The target was the putative cell wall binding repeat 2 from Asaccharospora irregularis, possibly one domain of the full protein.

Target sequence: MTNAYFIGGQNAISDKVISDIDKITTEDVTKNRVAGKDRADTNAKVIARFYPDANLNSVLVAKSDVLVDALTAGPLASKLQSPVVLMGSNGLSQEQSASLSGKKSPKVYQIGGGINFKSVDKLVDTLK

The binder was a 112-residue nanobody, numbered here sequentially along its chain rather than by an antibody scheme.

Starting sequence: EVQLVESGGGLVQAGGSLRLSCVASGITLSTFYNAWYRQPPGNERDWVATIARSVTYYADSVKGRFTVSRDNAKNTLYLQMNSLEPEDTATYYCWDGKARIWGQGTLVTVSS

The two are predicted to dock like this:
């Protein structure tokens, strides 16, 4: 195992878990945690850190509070090398919107149902 | 020609401060996604901080110590580095997400 990243705060993934994994990786992974104050903020930091390019191949959108949809989006996001945007019931937070600012994407995939249509339309418009 | 040029690196004692600058030409930084990365000796390039419009994001290892900012009038990206530690020793690179270009880097060495 060469490297690893840890998405979520101390309550989700303890520092001890990270330290134990560091013992089996060739890279120093103790600095590879990505966590925000809440789920939306963590999502924004993931996008900011791992998708620095203005041109995206695609964007996947999943409802923030539906676990099955978020889990399904992960493998597809990996295959498409594209970020997952976690859409809350009231749309994107300021931090999420900023992490996508100036980015363009020719494709937007919705994962699961029940996502706020107006919020998705707004996201699609900003990615044009 | 689009170009990013970093400056402000140098030798500093642990606990000290430095301010890095990245001057852009050929593009306007105020409209783009900009970031700082660093490459410690013998290691891969690591993300440090991002500024997108007015929102900033930081690697956990530097949060509270480093501040990224942008001066639109001077077309310059800054990284204020406080409470420096020997582990901050690296070549620091400026990056622009629209032009997809790196600067040449500026070396920061933190001595104990």
């Amino acid at each position: 195992m060469t490297n690893a990243y840890f998405i979520g705060g101390q309550n989700a993934i303890s520092d001890k878990v990270i330290s134990d994994i560091d013992k089996i990786t060739t890279e120093d992974v103790t600095k590879n945690r990505v966590a925000g104050k809440d789920r939306a903020d963590t999502n924004a930091k993931v996008i900011a850190r791992f998708y620095p390019d203005a041109n995206l191949n695609s964007v996947l959108v999943a409802k923030s509070d539906v676990l099955v949809d978020a889990l399904t989006a992960g493998p597809l996001a990996s295959k498409l090398q594209s970020p997952v945007v976690l859409m809350g019931s009231n749309g994107l937070s300021q931090e999420q919107s900023a992490s996508l600012s100036g980015k363009k994407s020719p494709k937007v995939y919705q994962i699961g149902g029940g996502i706020n249509f107006k919020s998705v339309d707004k996201l699609v418009d900003t990615l044009k | 020609e689009v170009q990013l040029v970093e400056s402000g690196g140098g030798l500093v004692q642990a606990g000290g401060s430095l301010r890095l600058s990245c001057v852009a030409s050929g593009i306007t930084l105020s409209t783009f996604y900009n970031a700082w990365y660093r490459q410690p000796p013998g290691n891969e390039r690591d993300w440090v901080a991002t500024i997108a419009r007015s929102v900033t994001y930081y690697a956990d290892s530097v949060k509270g110590r480093f501040t990224v900012s942008r001066d639109n009038a001077k077309n310059t990206l800054y990284l204020q580095m406080n409470s420096l530690e020997p582990e901050d020793t690296a070549t620091y690179y400026c990056w622009d997400g629209k032009a997809r270009i790196w600067g040449q880097g500026t070396l920061v060495t933190v001595s104990s």

The site on the target included helical residues from D41 to R49 and from Q94 to L100, along with loops bearing K31, P52 to N55, and S101 to K103. All structures and binding outcomes described here were computed, not measured. Each mutant was made from the best design so far, the current lead, and compared with it.

The double mutation Y33->L in CDR1 and A52->P in CDR2 came out far behind in the prediction. Y33 had hydrogen-bonded to the backbone of target A48 and rested against A48, P52, S99 and K103, while binder A52 touched target A98. The mutant could not be placed reliably. Leucine lacks the tyrosine hydroxyl and proline constrains the backbone, so either could have been responsible.

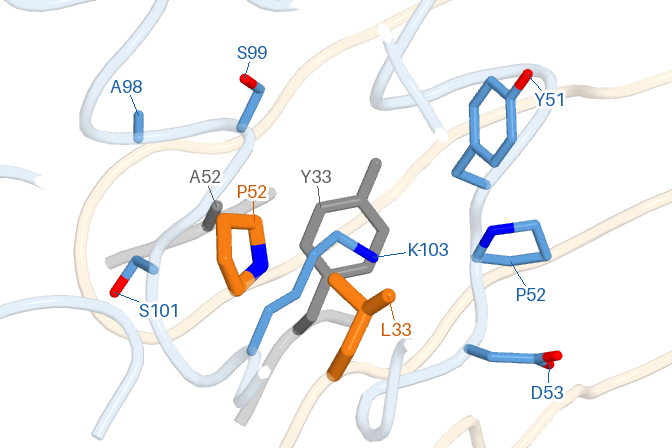
Y33->L and A52->P near target P52, A98, S99 and K103, with old side chains gray, new ones orange and target residues blue. Throughout, dashed lines are the polar contacts of just the one model drawn; a bond that most other predictions lack is treated as absent in the text.

F32->D in CDR1 was predicted to strengthen binding. Neither side chain held a steady contact with the target, and neighboring Y33 lost its packing against target K103, so the contacts did not explain the gain. This mutant became the current lead.

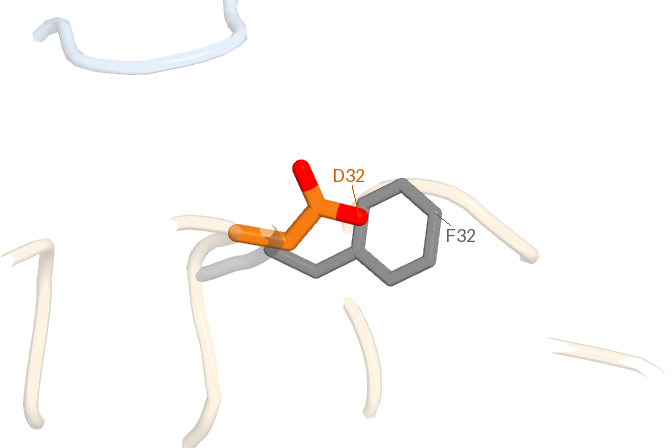
F32->D, with no target residue close enough to be drawn.

For Y57->G in CDR2 with W95->N in CDR3, the predicted effect was strongly negative. Y57 had lain against target A44, K45, A48 and S99 and hydrogen-bonded to the backbone of E95 and S99. W95 had covered target P52 and bonded to its backbone. No dependable pose remained, plausibly because much aromatic surface had been removed at once.

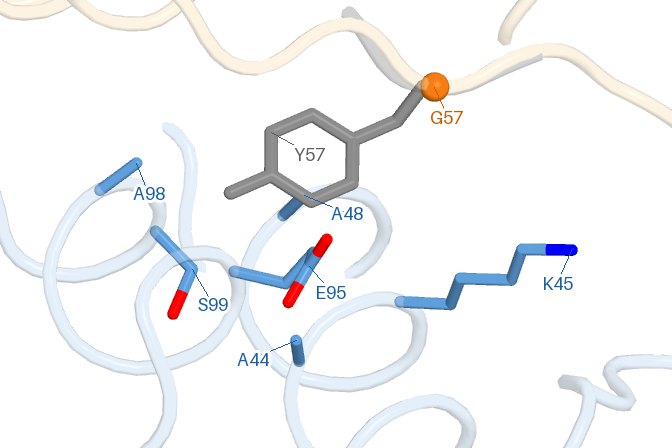
Y57->G laid onto the earlier design's pose, near target A44, K45, A48 and S99.

R53->Y in CDR2 was predicted to be very harmful. The arginine had leaned on target S101, and with tyrosine the binding pose was uncertain. A rigid ring may fit poorly where a flexible, charged chain can follow the surface.

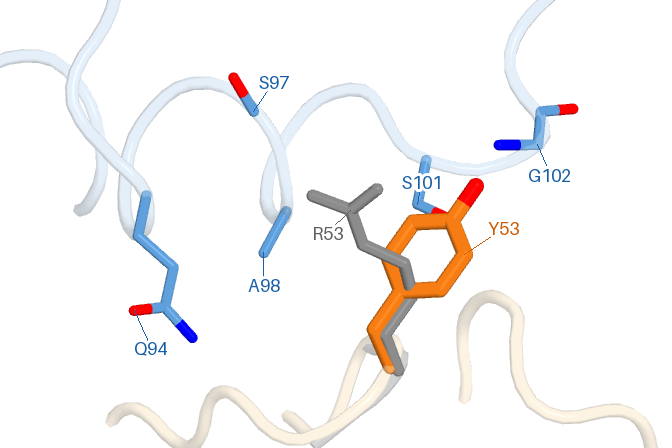
R53->Y laid onto the earlier design's pose, near target Q94, A98 and S101.

Y57->V was far inferior by the score. The model found no convincing arrangement to replace the tyrosine's packing and backbone hydrogen bonds. Valine is hydrophobic but short, and probably could not span the two target helices.

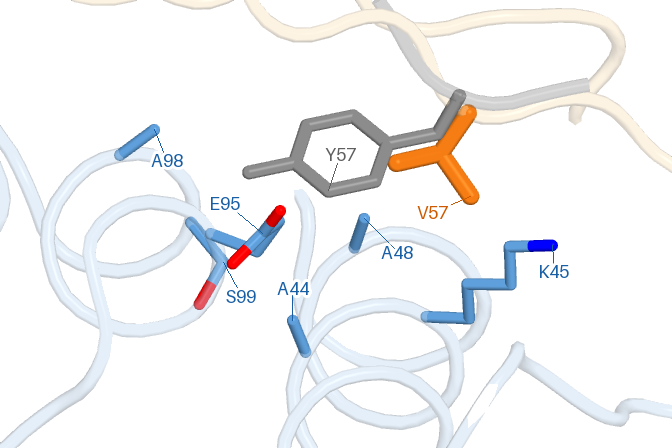
Y57->V among target A44, K45, A48, E95, A98 and S99.

Y57->W came out ahead in the prediction. Tryptophan gave up the hydrogen bonds to the backbone of target E95 and S99, but kept the packing on A44, K45, A48 and S99 and extended it to E95 and A98. Small alanines leave room for a broad ring, which suggested that coverage mattered more here than the hydroxyl. W57 joined D32 in the current lead.

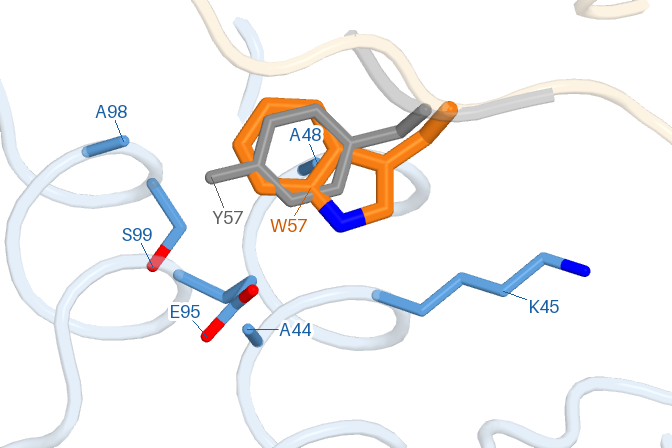
Y57->W among target A44, K45, A48, E95, A98 and S99.

Together, Y33->M and A52->M were predicted to weaken binding sharply. Y33 had been bonded to the backbone of target A48 and in contact with A48 and P52, while binder A52 only grazed A98. The mutant had no trustworthy pose. Lost hydrogen bonding at 33 and crowding at 52 were both possible causes.

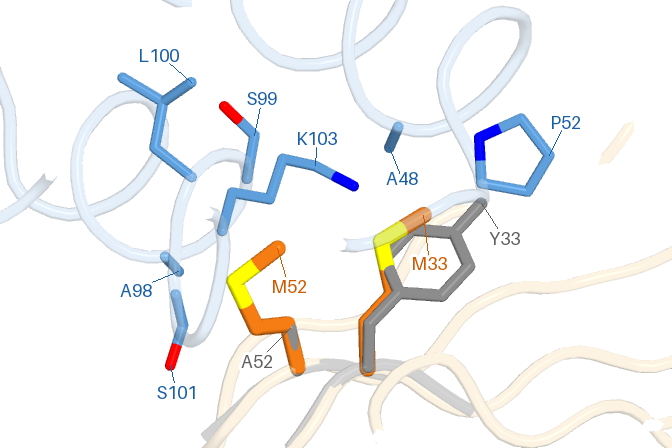
Y33->M and A52->M laid onto the earlier design's pose, near target A48, P52, A98 and S99.

The pairing of T31->Y in CDR1 with R53->Y fell far behind in the prediction. The backbone of T31 had hydrogen-bonded to target S101, and R53 had bonded to the same serine while lying against it and A98. Again the pose was unresolved. R53->Y had done as much alone, so little could be learned about position 31.

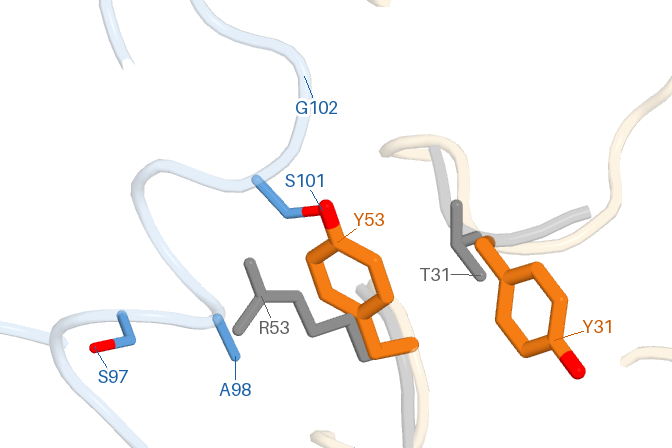
T31->Y and R53->Y laid onto the earlier design's pose, near target A98, S101 and G102.

With Y33->Q in CDR1 and G97->P in CDR3, the predicted effect was positive. Position 33 left target A48 and P52 to sit against S99 and hydrogen-bond to the backbone of A98, S99 and S101. A glutamine amide can both donate and accept, which suits the exposed backbone at the end of a helix. P97 traded glycine's backbone hydrogen bond with target A54 for packing on D53 and A54, and may have stiffened its loop.

Elsewhere, binder S54 and W57 gained hydrogen bonds to target Q94 and D41, respectively, and V55 met E95. Binder E44 was no longer near the like-charged target E27, although D60 lost its salt bridge to K45 and R100 its packing on D53. The gain could not be divided between the two mutations, and both entered the current lead.

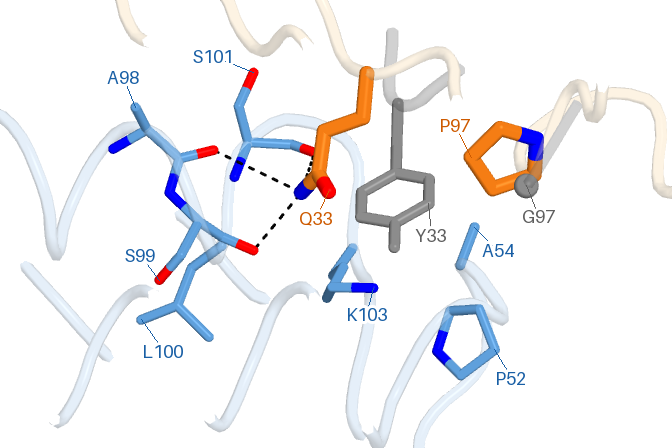
Y33->Q and G97->P near target A54, A98, S99 and S101.

R100->K in CDR3 was predicted to be harmless. Arginine's salt bridge with target D53 gave way to a glancing contact, and binder W95 lost its packing on P52. A positive charge nearby may have been enough. The current lead kept R100.

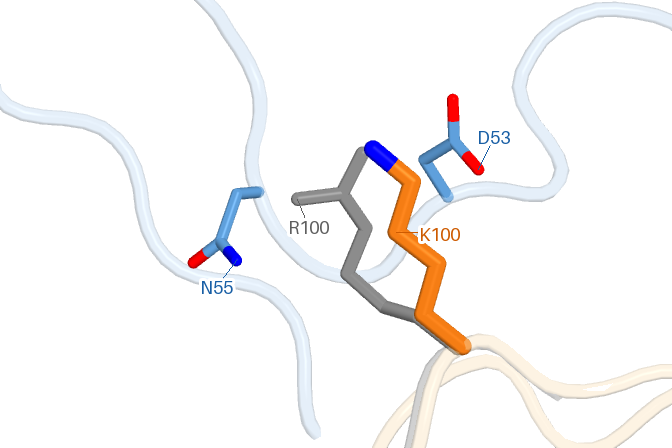
R100->K beside target D53 and N55.

Y58->G in CDR2 was much inferior by the score. Its backbone hydrogen bond to target K45 survived, but Q33 no longer rested on target S99, nor W95 on P52. Since the ring had made no contact itself, it may have supported the nanobody's own structure next to W57.

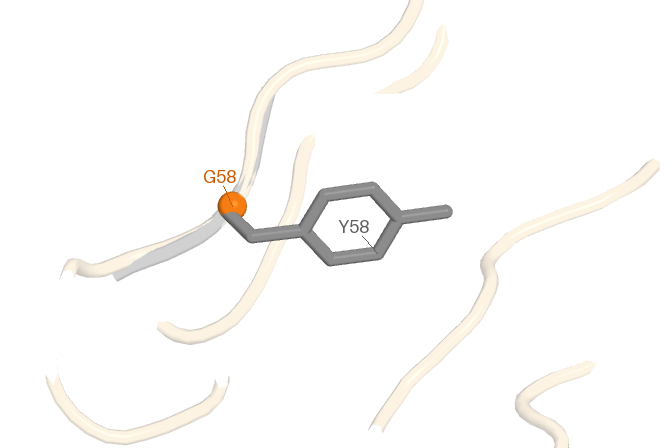
Y58->G, with no target residue close enough to be drawn.

T31->A made no real difference to the prediction. In the current lead, the threonine had no lasting contact with the target, and alanine made none either. The side chain seemed dispensable, but the mutation was not adopted.

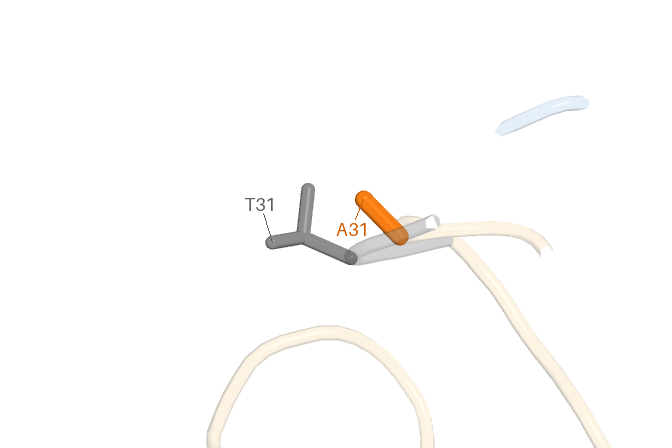
T31->A, with no target residue close enough to be drawn.

W57->I was predicted to weaken binding greatly. Isoleucine still reached target K45, A98 and S99, but lost A44, A48, E95 and the hydrogen bond to D41. Binder Q33, T50 and R53 also lost packing, and E44 again approached target E27. New contacts from W47 to target A48 and from D60 to the backbone of A35 did not compensate. As with valine, hydrophobicity seemed insufficient without a broad ring.

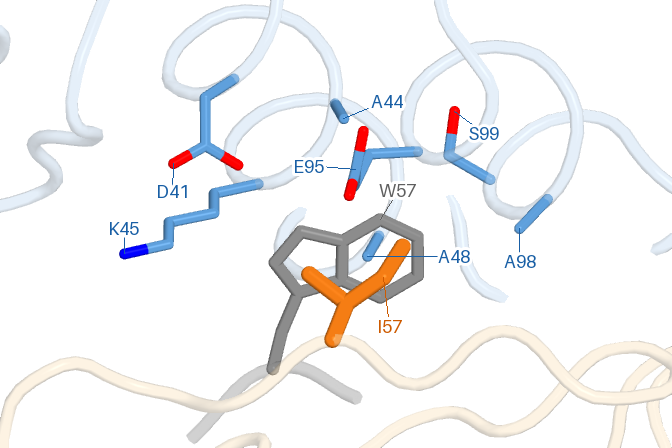
W57->I among target D41, A44, K45, A48, A98 and S99.

The predicted effect of K98->F in CDR3 was severely negative. The lysine had only brushed target A54, yet the mutant could not be positioned with confidence. So slight a contact did not explain this, though a bulky nonpolar ring might have disturbed the loop.

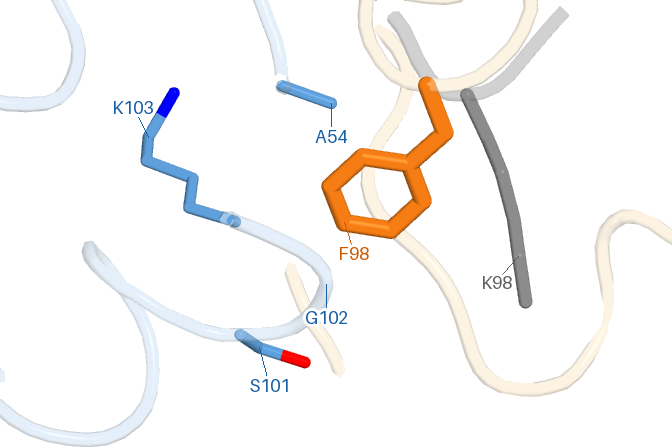
K98->F laid onto the earlier design's pose, near target A54, G102 and K103.

R100->A came out behind in the prediction. The salt bridge to target D53 vanished with nothing in its place, and the packing of Q33 on S99 and of W95 on P52 lapsed. Set beside the tolerated lysine, this pointed to the value of a long, positive side chain.

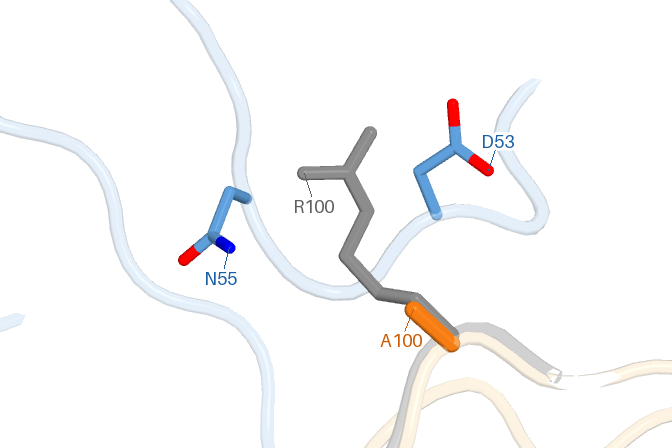
R100->A beside target D53 and N55.

K98->R was about level by the score. Arginine skimmed target G102 as well as A54, while W95 lost its packing on P52. Keeping a flexible, polar side chain apparently suited this edge of the interface, and the current lead stayed unchanged.

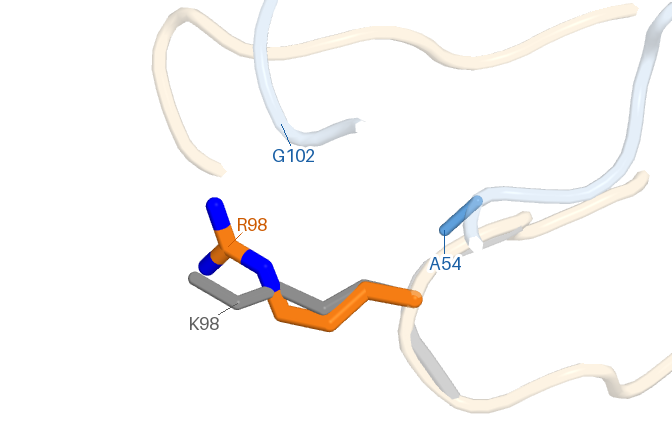
K98->R beside target A54 and G102.

S54->Q in CDR2 combined with R100->Q was predicted to be highly harmful. Position 54 lost its hydrogen bond to target Q94, and position 100 exchanged the D53 salt bridge for a faint touch on N55. Polar links on opposite sides of the site went together, so their separate costs were unknown.

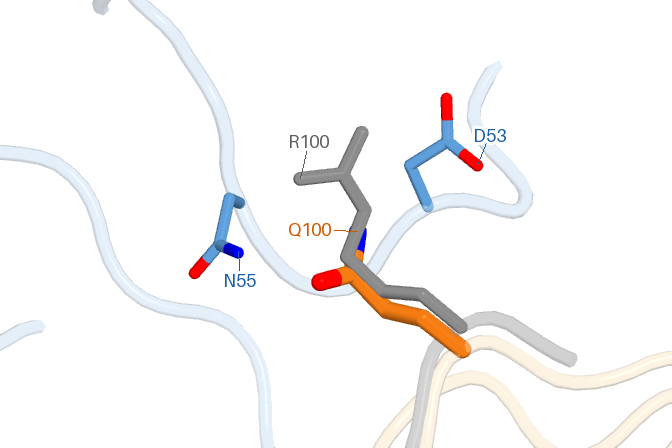
R100->Q beside target D53 and N55.

D32->Y with K98->N left predicted binding essentially unchanged. In the current lead, D32 lay against target S101 and G102 and hydrogen-bonded to S101; tyrosine kept only the packing. N98 settled against target A54 and bonded to the backbone of G102, while P97 gained a backbone hydrogen bond with A54 and R100 packed on D53. Gains and losses may have cancelled, and neither mutation was kept.

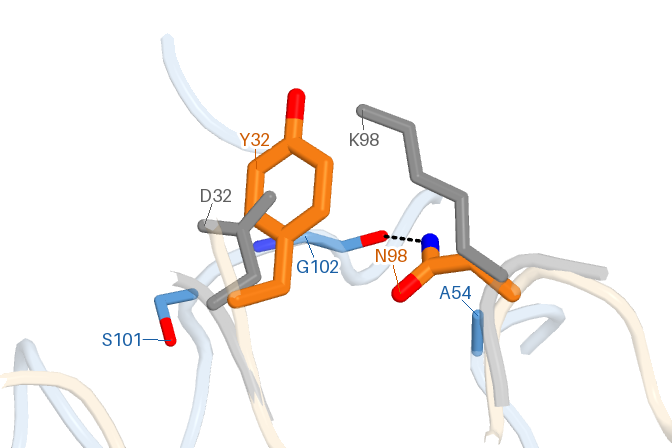
D32->Y and K98->N near target A54, S101 and G102.

For D32->H, the predicted effect was neutral. Histidine preserved the hydrogen bond to target S101 and the packing on G102, though not the packing on S101. A negative charge therefore seemed unnecessary here. The current lead retained D32.

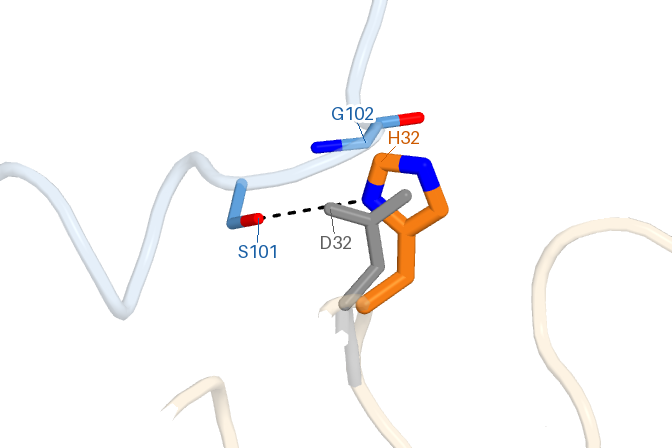
D32->H beside target S101 and G102.

The best design overall carried F32->D, Y33->Q, Y57->W and G97->P. It came out far ahead of the starting nanobody in the prediction, with a confidently modelled interface.

Final sequence: EVQLVESGGGLVQAGGSLRLSCVASGITLSTDQNAWYRQPPGNERDWVATIARSVTWYADSVKGRFTVSRDNAKNTLYLQMNSLEPEDTATYYCWDPKARIWGQGTLVTVSS

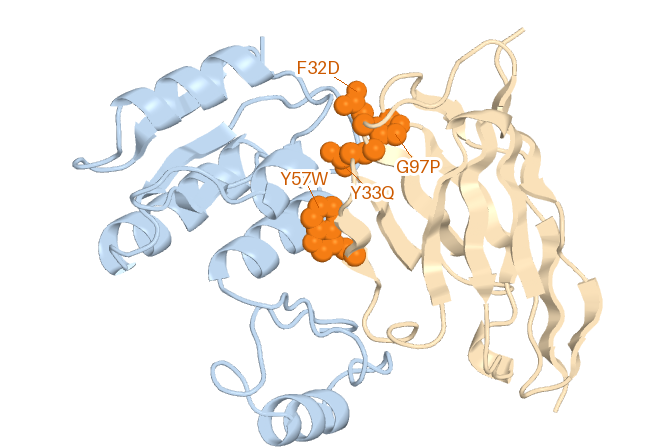
The final complex, with the target pale blue, the binder pale orange and side chains that differ from the start as orange spheres.

For this target, the predictions favored a large aromatic at binder position 57, best of all tryptophan, bridging the helices that carry A44, K45 and A48 on one side and E95, A98 and S99 on the other. Around target A98 to G102, they favored hydrogen-bonding side chains: glutamine at 33, arginine at 53, and aspartate or histidine at 32. At the target's P52 to A54 loop, the preferred arrangement was W95, P97 and a positive residue at 100 facing D53, although Q33 and P97 were only ever introduced together.

The predictions argued against aliphatic residues at 57, glycine at 58, tyrosine at 53, phenylalanine at 98 and alanine at 100. Replacements of A52, S54 and W95 fared poorly only in double mutants, so keeping them was the cautious choice. Position 31 tolerated alanine, and 98 accepted other polar side chains.